Mutational analysis of a minibinder against a VCBS repeat-containing protein

The surface covered by the binder is a face of β-strands and their flanking loops on a VCBS repeat-containing protein from Ktedonobacteria. The 79-residue binder lays its first and third helices across this face. All structures and binding effects described here are computed, not measured.

Target sequence: MPRTFQIDARVGHNEQGSTASHFIAQNLHGRILVIEMPGGDVTKARVYTGPQLYGKDDDLIPVTLQFQDVNHDGRPDMIVEFKDTRLIYANDGTGFRPASAADDGLQVLPVQ

Starting binder sequence: DESDILILILALLVKYFKKLAKKGKGKKMDSKEILKLLKDAIKGVKDEVGEITDEDEAELIELLEAMVEYFEREKKKKR

Backbone model:
């Protein structure tokens, strides 16, 4: 079973705004993480960290990503999915940040 | 605590990869050489940091392989 999930998504993180970012999500020894390469430019790669999972065999849980605007700011946000958990990273126009309680009205649609 | 060490190592490896990728854009280093240098760096860190297991090394290699493969794909598109 592959431990690495990859997807392209247009999230507006490059100067032209039209080129998709490439994303790599992985469960690294129980730590959920995502790498973004904005505009397909690997020299601008950045790392986002998620929670540490502590359960038995949680280092084997696959991680997937989807992108949708959940805080109504017109930018696709990053939704990180693992073990029926969905974590939201809000898109601020240049990168992603973990969603806070102040982001009321966040809504995640089913992945189908 | 061990996962924090792995995250720090990954951040350093990504920084190293970004430096190597800039050289690869200049055509002085191909993607296979970049990957070899990254694997050597992972091995070196593993030898220096005793908390790094063989499985940790394999996971870091897999992640960096994905980045290098994507880099090579994008280079071919742009020529």
């Amino acid at each position: 079973m592959p431990r690495t999930f990859q997807i392209d998504a247009r999230v507006g993180h490059n100067e032209q705004g039209s080129t998709a970012s490439h994303f790599i999500a992985q469960n690294l020894h129980g730590r959920i993480l995502v790498i973004e390469m904005p505009g397909g430019d690997v020299t601008k790669a950045r790392v986002y960290t998620g929670p540490q999972l502590y359960g038995k065999d949680d280092d084997l849980i696959p991680v997937t990503l989807q992108f949708q605007d959940v805080n109504h700011d017109g930018r696709p946000d990053m939704i990180v999915e693992f073990k029926d958990t969905r974590l939201i990273y809000a898109n601020d126009g240049t990168g992603f940040r973990p969603a806070s309680a102040a982001d009321d009205g966040l809504q995640v649609l089913p992945v189908q | 605590d061990e996962s924090d060490i792995l995250i720090l190592i990954l951040a350093l490896l990504v920084k190293y990869f970004k430096k190597l990728a800039k050289k690869g854009k200049g055509k002085k280093m191909d993607s296979k050489e970049i990957l070899k240098l990254l694997k050597d760096a992972i091995k070196g860190v593993k030898d220096e940091v005793g908390e790094i297991t063989d499985e940790d090394e394999a996971e870091l290699i897999e992640l960096l392989e994905a980045m290098v493969e994507y880099f090579e794909r994008e280079k071919k598109k742009k020529r």

Mutations always refer to the binder. Each mutant is built on, and compared with, the running best, which is initially the starting design.

The D4A/F17R/A21F/M67L mutant should bind far less avidly than the running best, and no reliable complex emerges. D4A removes a salt bridge to target R31, F17R brings charge to nonpolar target V42, and A21F adds bulk nearby. M67L alters a side chain resting on target I24 and I35. Their effects cannot be separated.

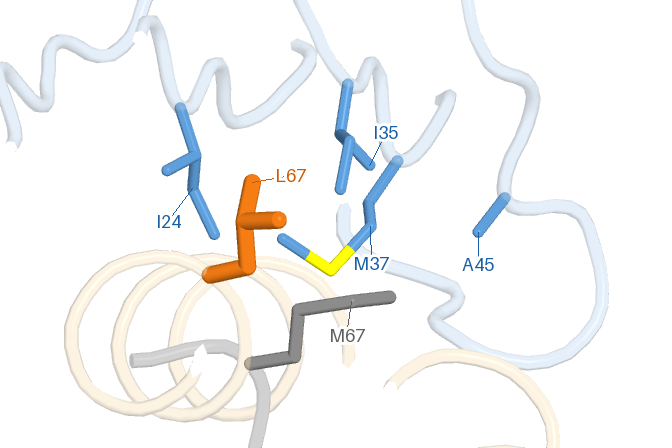
M67L overlaid on the earlier design's pose near target I24, I35 and M37, with the old side chain gray, the new one orange and target residues blue. Each close-up shows one of several predicted models, with close polar atoms joined by dashes; some don't hold up in repeat predictions, and the text doesn't count them.

With E59Q, binding is expected to increase, and this mutant becomes the running best. The glutamate formed a salt bridge with target R3. Glutamine gives that up, keeps the contacts with target Q26, L28 and H29, and adds a hydrogen bond to the backbone of target N27. A neutral amide, able to donate as well as accept hydrogen bonds, plausibly suits this stretch of backbone better.

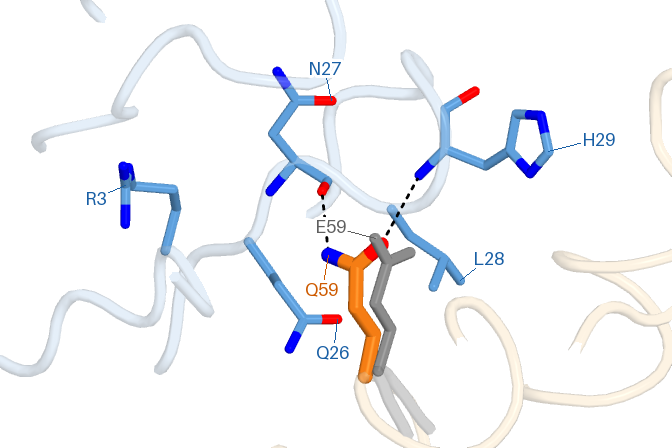
E59Q beside target R3, Q26, N27, L28 and H29.

Swapping in I7L, F17H, L63F and R73A is predicted to leave a much weaker binder, with no dependable placement on the target. Binder I7 lay against target R31 and T49, F17 against V42, and L63 against Q26 and I35, while R73 only grazed the target. Disturbing several packing positions together may be too much.

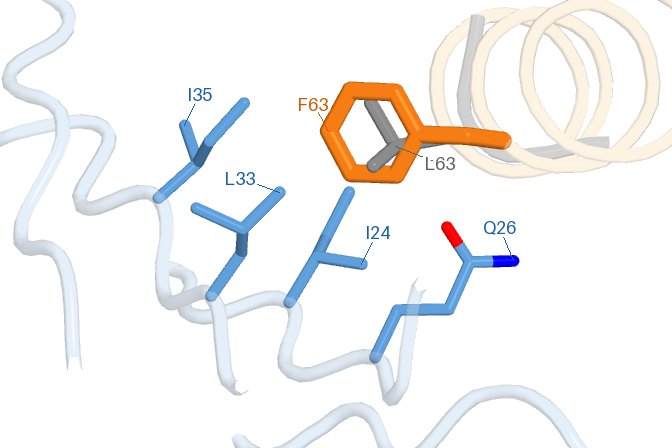
L63F among target I24, Q26, L33 and I35.

In the presence of E55R, Y70F and E74V, modelled binding appears enhanced, and all three are carried forward. Binder position 55, which had no stable contact, now meets target M1 and forms a salt bridge with target D59. Without the hydroxyl, the ring at 70 keeps target H22, M37 and V42 and trades G40 for T19 and G39. V74 brushes the same loops, and binder R73 gains a hydrogen bond to target H22. Closer nonpolar packing may contribute, though no mutation is isolated.

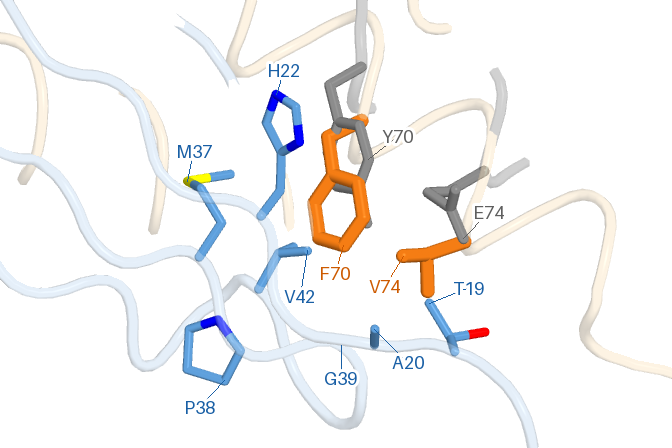
Y70F and E74V near target T19, H22, M37, G39 and V42.

Together, L10V, K18F and R73Y weaken predicted binding. The shorter valine only skims target L33, where leucine packed. F18 reaches target M37 and V42 but loses lysine's hydrogen bond to the backbone of A45, while binder F17 loses its hold on M37 and V42. Y73 gives up arginine's salt bridge to target D8 and hydrogen bond to H22.

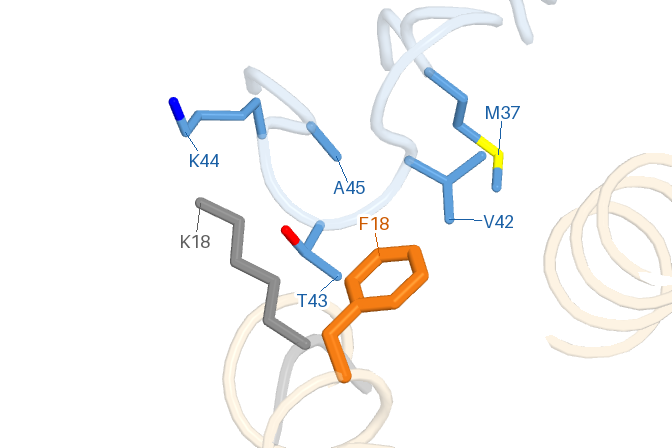
K18F beside target M37, V42, T43 and A45.

The L6M/K18T/A66V/M67W mutant is set aside, since it is predicted to bind far worse and finds no convincing pose. Binder L6 covered target L28 and H29, and K18 bonded to the backbone of A45. Binder A66 and M67 sat against target I24, I35 and M37, where the larger valine and tryptophan may not fit.

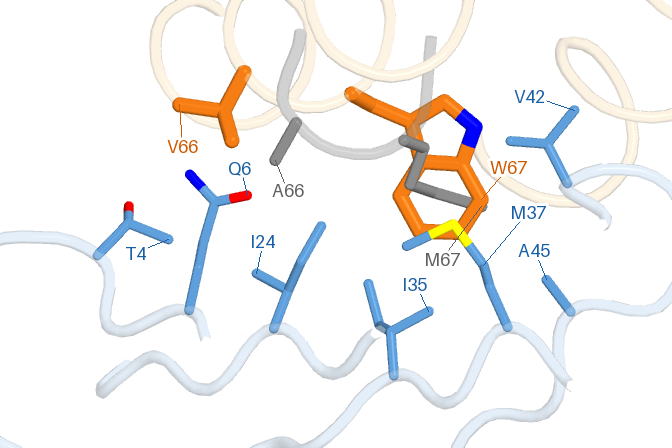
M67W and A66V near target I24, I35 and M37.

The Y16Q/R55K/E57F/F71H mutant should bind less avidly than the running best. Binder positions 16 and 57 make no lasting target contact before or after. K55 preserves the salt bridge to target D59, and H71 still rests on target V42, though with a more polar ring. Binder R73 loses its hydrogen bond to target H22, but the contacts offer no clear cause.

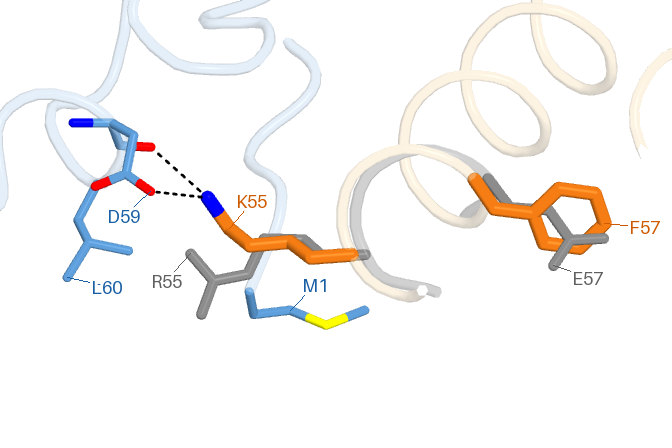
R55K and E57F with target M1, D59 and L60.

Once E2M, K25M, A58G and E69K are introduced, binding is expected to increase, giving a new running best. M2 packs against target H29, which glutamate only brushed, while M25 surrenders a salt bridge to target D41. G58 scarcely meets the target, and K69 has no stable contact. Binder Q59 gains packing on target R3 and another hydrogen bond to Q26, although binder R55 now lies near the like charge of R3. The benefit may be partly indirect.

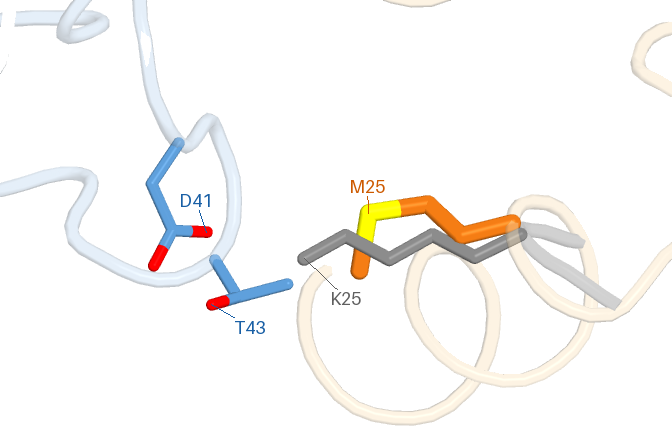
K25M near target D41 and T43.

Swapping in S3Q, L60F, F71V and V74I should leave a weaker binder. Q3 touches target Q52 without serine's hydrogen bond. F60 packs on target L28, the smaller V71 stays on V42, and I74 shifts from V42 to T19 and G39. The new packing may not repay the losses, which include the added bond from binder Q59 to target Q26.

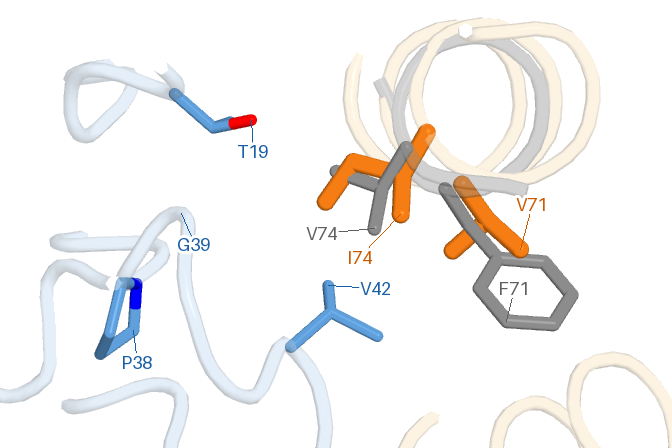
V74I and F71V near target T19, G39 and V42.

In the presence of L10I, R55Q and F70Y, predicted binding appears diminished. I10 touches target L28 and V47 as well as L33, and Q55 removes the like charge near target R3. Y70 hydrogen-bonds to the backbone of target A20 and G40 but leaves T19, S21 and G39, while binder Q59 loosens on target Q26. Tyrosine's poorer showing agrees with the earlier Y70F result, though both involve other mutations.

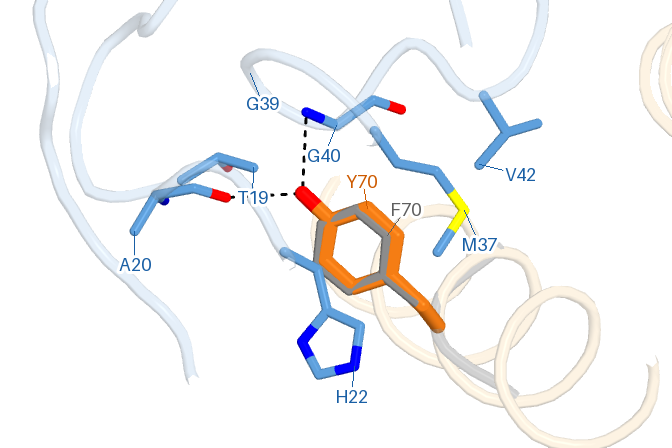
F70Y among target T19, A20, H22, M37, G40 and V42.

Combining R55T, D56E and F71H sharply weakens predicted binding. T55 has no stable target contact, E56 retains aspartate's hydrogen bond to target H29, and H71 remains on V42. Elsewhere, binder M2 leaves target H29, F17 leaves M37, and Q59 loses its added bond to Q26. These changes do not readily explain so large a decline.

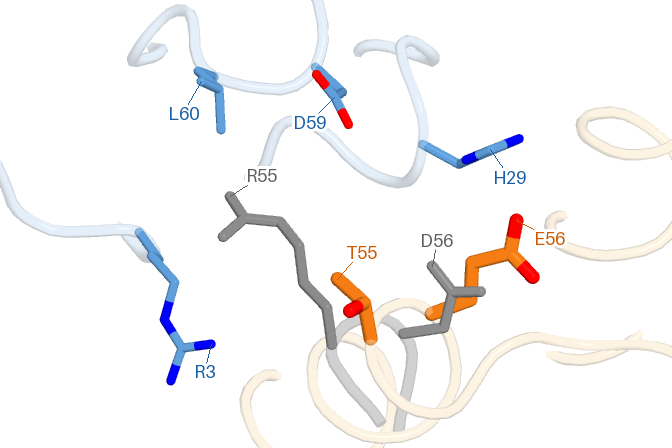
D56E and R55T near target R3, H29, D59 and L60.

The E62D mutant brings no appreciable gain or loss in predicted binding, and E62 is retained. The shorter aspartate forfeits a salt bridge to target R3 and a hydrogen bond to T4. These bonds apparently contribute little, as is common for polar pairs competing with water.

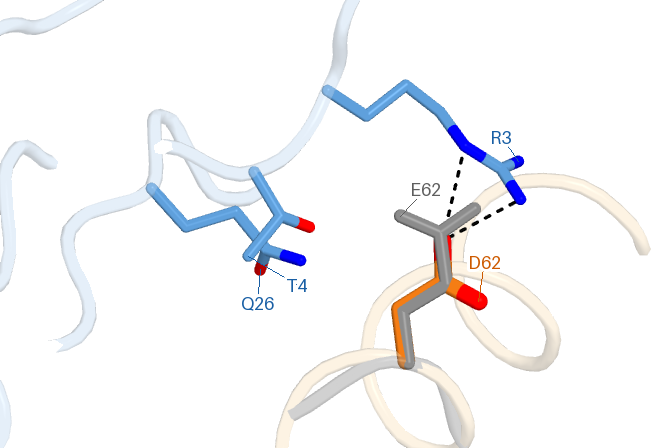
E62D beside target R3, T4 and Q26.

The M67L mutant should bind less avidly than the running best. Leucine keeps methionine's contacts with target I35 and M37 and adds I24. However, binder F17 loses target M37, and binder F70 slips from T19 and G39 toward G40. The branched side chain may displace these rings where flexible methionine accommodates them.

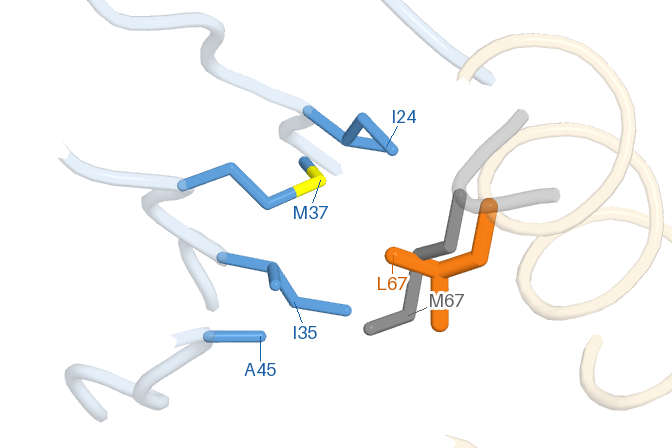
M67L against target I24, I35 and M37.

With Q59K, L60I and F70L, binding is expected to decrease. K59 forms a salt bridge with target D59 but loses glutamine's packing and added hydrogen bond at target Q26. I60 settles on target L28. L70 keeps target H22, M37 and V42 but no longer reaches T19, S21 or G39, suggesting that leucine fills this site less well than phenylalanine.

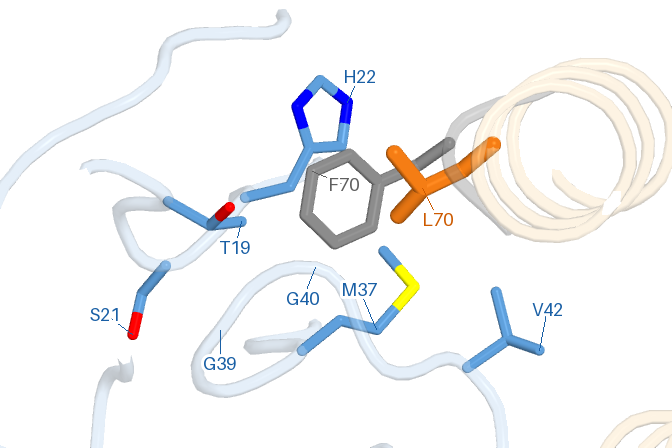
F70L among target T19, S21, H22, M37, G39 and V42.

Swapping in S3A, I7T and R55L is predicted to leave a weaker binder. Alanine cannot make serine's hydrogen bond to target Q52, and the smaller, polar T7 only skims target R31 and T49, where isoleucine packed. L55 removes the like charge near target R3, but any relief appears to be outweighed.

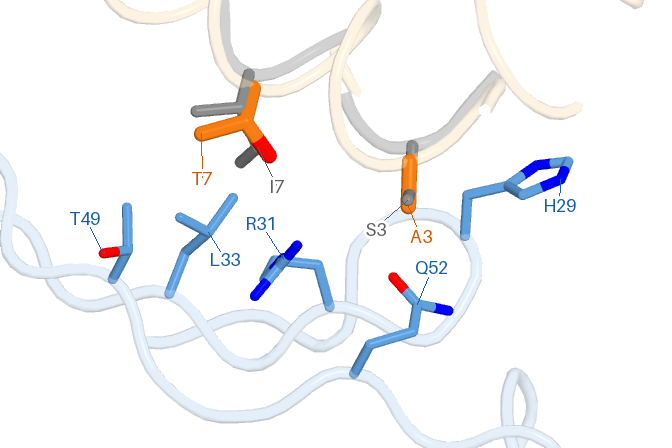
S3A and I7T near target H29, R31, T49 and Q52.

In the presence of R55M, A66Y and R73H, predicted binding appears greatly diminished, and no trustworthy complex forms. M55 removes the charge near target R3. Tyrosine probably crowds target I24, against which alanine fitted, and histidine is likely too short and too weakly charged to replace arginine's salt bridge to target D8.

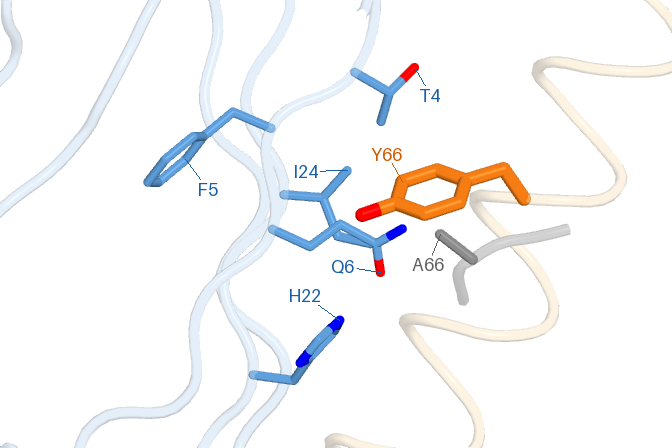
A66Y overlaid on the earlier design's pose near target Q6, H22 and I24.

Introducing V14N, K77Y and K78Q weakens predicted binding. N14 stays on target V47 and adds a hydrogen bond to the backbone of A45, while binder positions 77 and 78 hardly engage the target in either form. Placing an amide on a nonpolar patch may cost more than the bond returns.

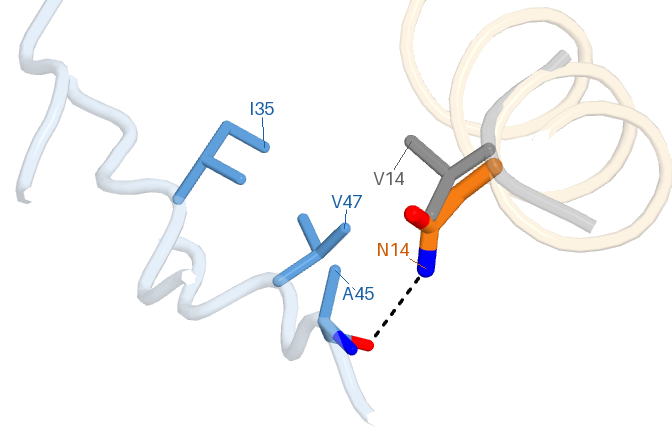
V14N beside target I35, A45 and V47.

The L10Q/F17Y/L60K/E62Y mutant is discarded, being predicted to bind far worse with no credible pose. Q10, Y17 and K60 bring polar groups to positions that faced nonpolar target L33, M37, V42 and L28, a plausible cause. Y62 replaces the glutamate bonded to target R3 and T4 with a bulky ring.

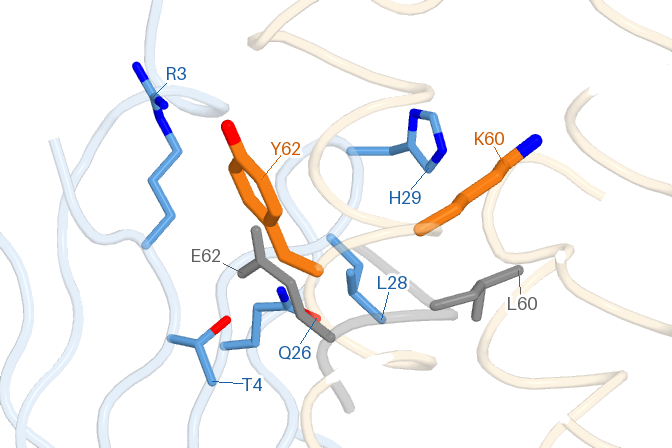
E62Y and L60K near target R3, T4, Q26 and L28.

The best design overall carries E2M, K25M, E55R, A58G, E59Q, E69K, Y70F and E74V. It is predicted to bind far better than the starting design, through a confidently modelled interface.

Final binder sequence: DMSDILILILALLVKYFKKLAKKGMGKKMDSKEILKLLKDAIKGVKDEVGEITDRDEGQLIELLEAMVKFFERVKKKKR

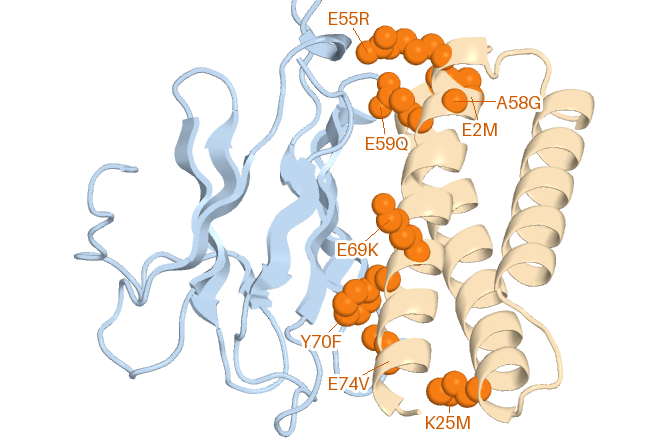
The final complex, with the target pale blue, the binder pale orange and side chains that differ from the start shown as orange spheres.

For this target, the predictions favor a nonpolar centre with polar contacts around it. On the binder's first helix, I7, L10, V14 and F17 cover target T49, L33, V47, M37 and V42. On the third, they favor L63 on target Q26 and L33, a small residue at 66 against I24, methionine at 67 on I35 and M37, and phenylalanine at 70 and 71 around V42. Glutamine is preferred to glutamate at binder position 59, beside target Q26 and N27. The best design also pairs binder S3, D4, K18, D56 and R73 with target Q52, R31, A45, H29 and D8, respectively, whereas binder E62 can be shortened at little predicted cost.

The predictions disfavor leucine at binder position 67, added bulk at 63, 66 or 67, and polar replacements at 7, 10, 14, 17 or 71. Only the results for E59Q, E62D and M67L come from single mutations, so the other preferences remain inferences from combined changes.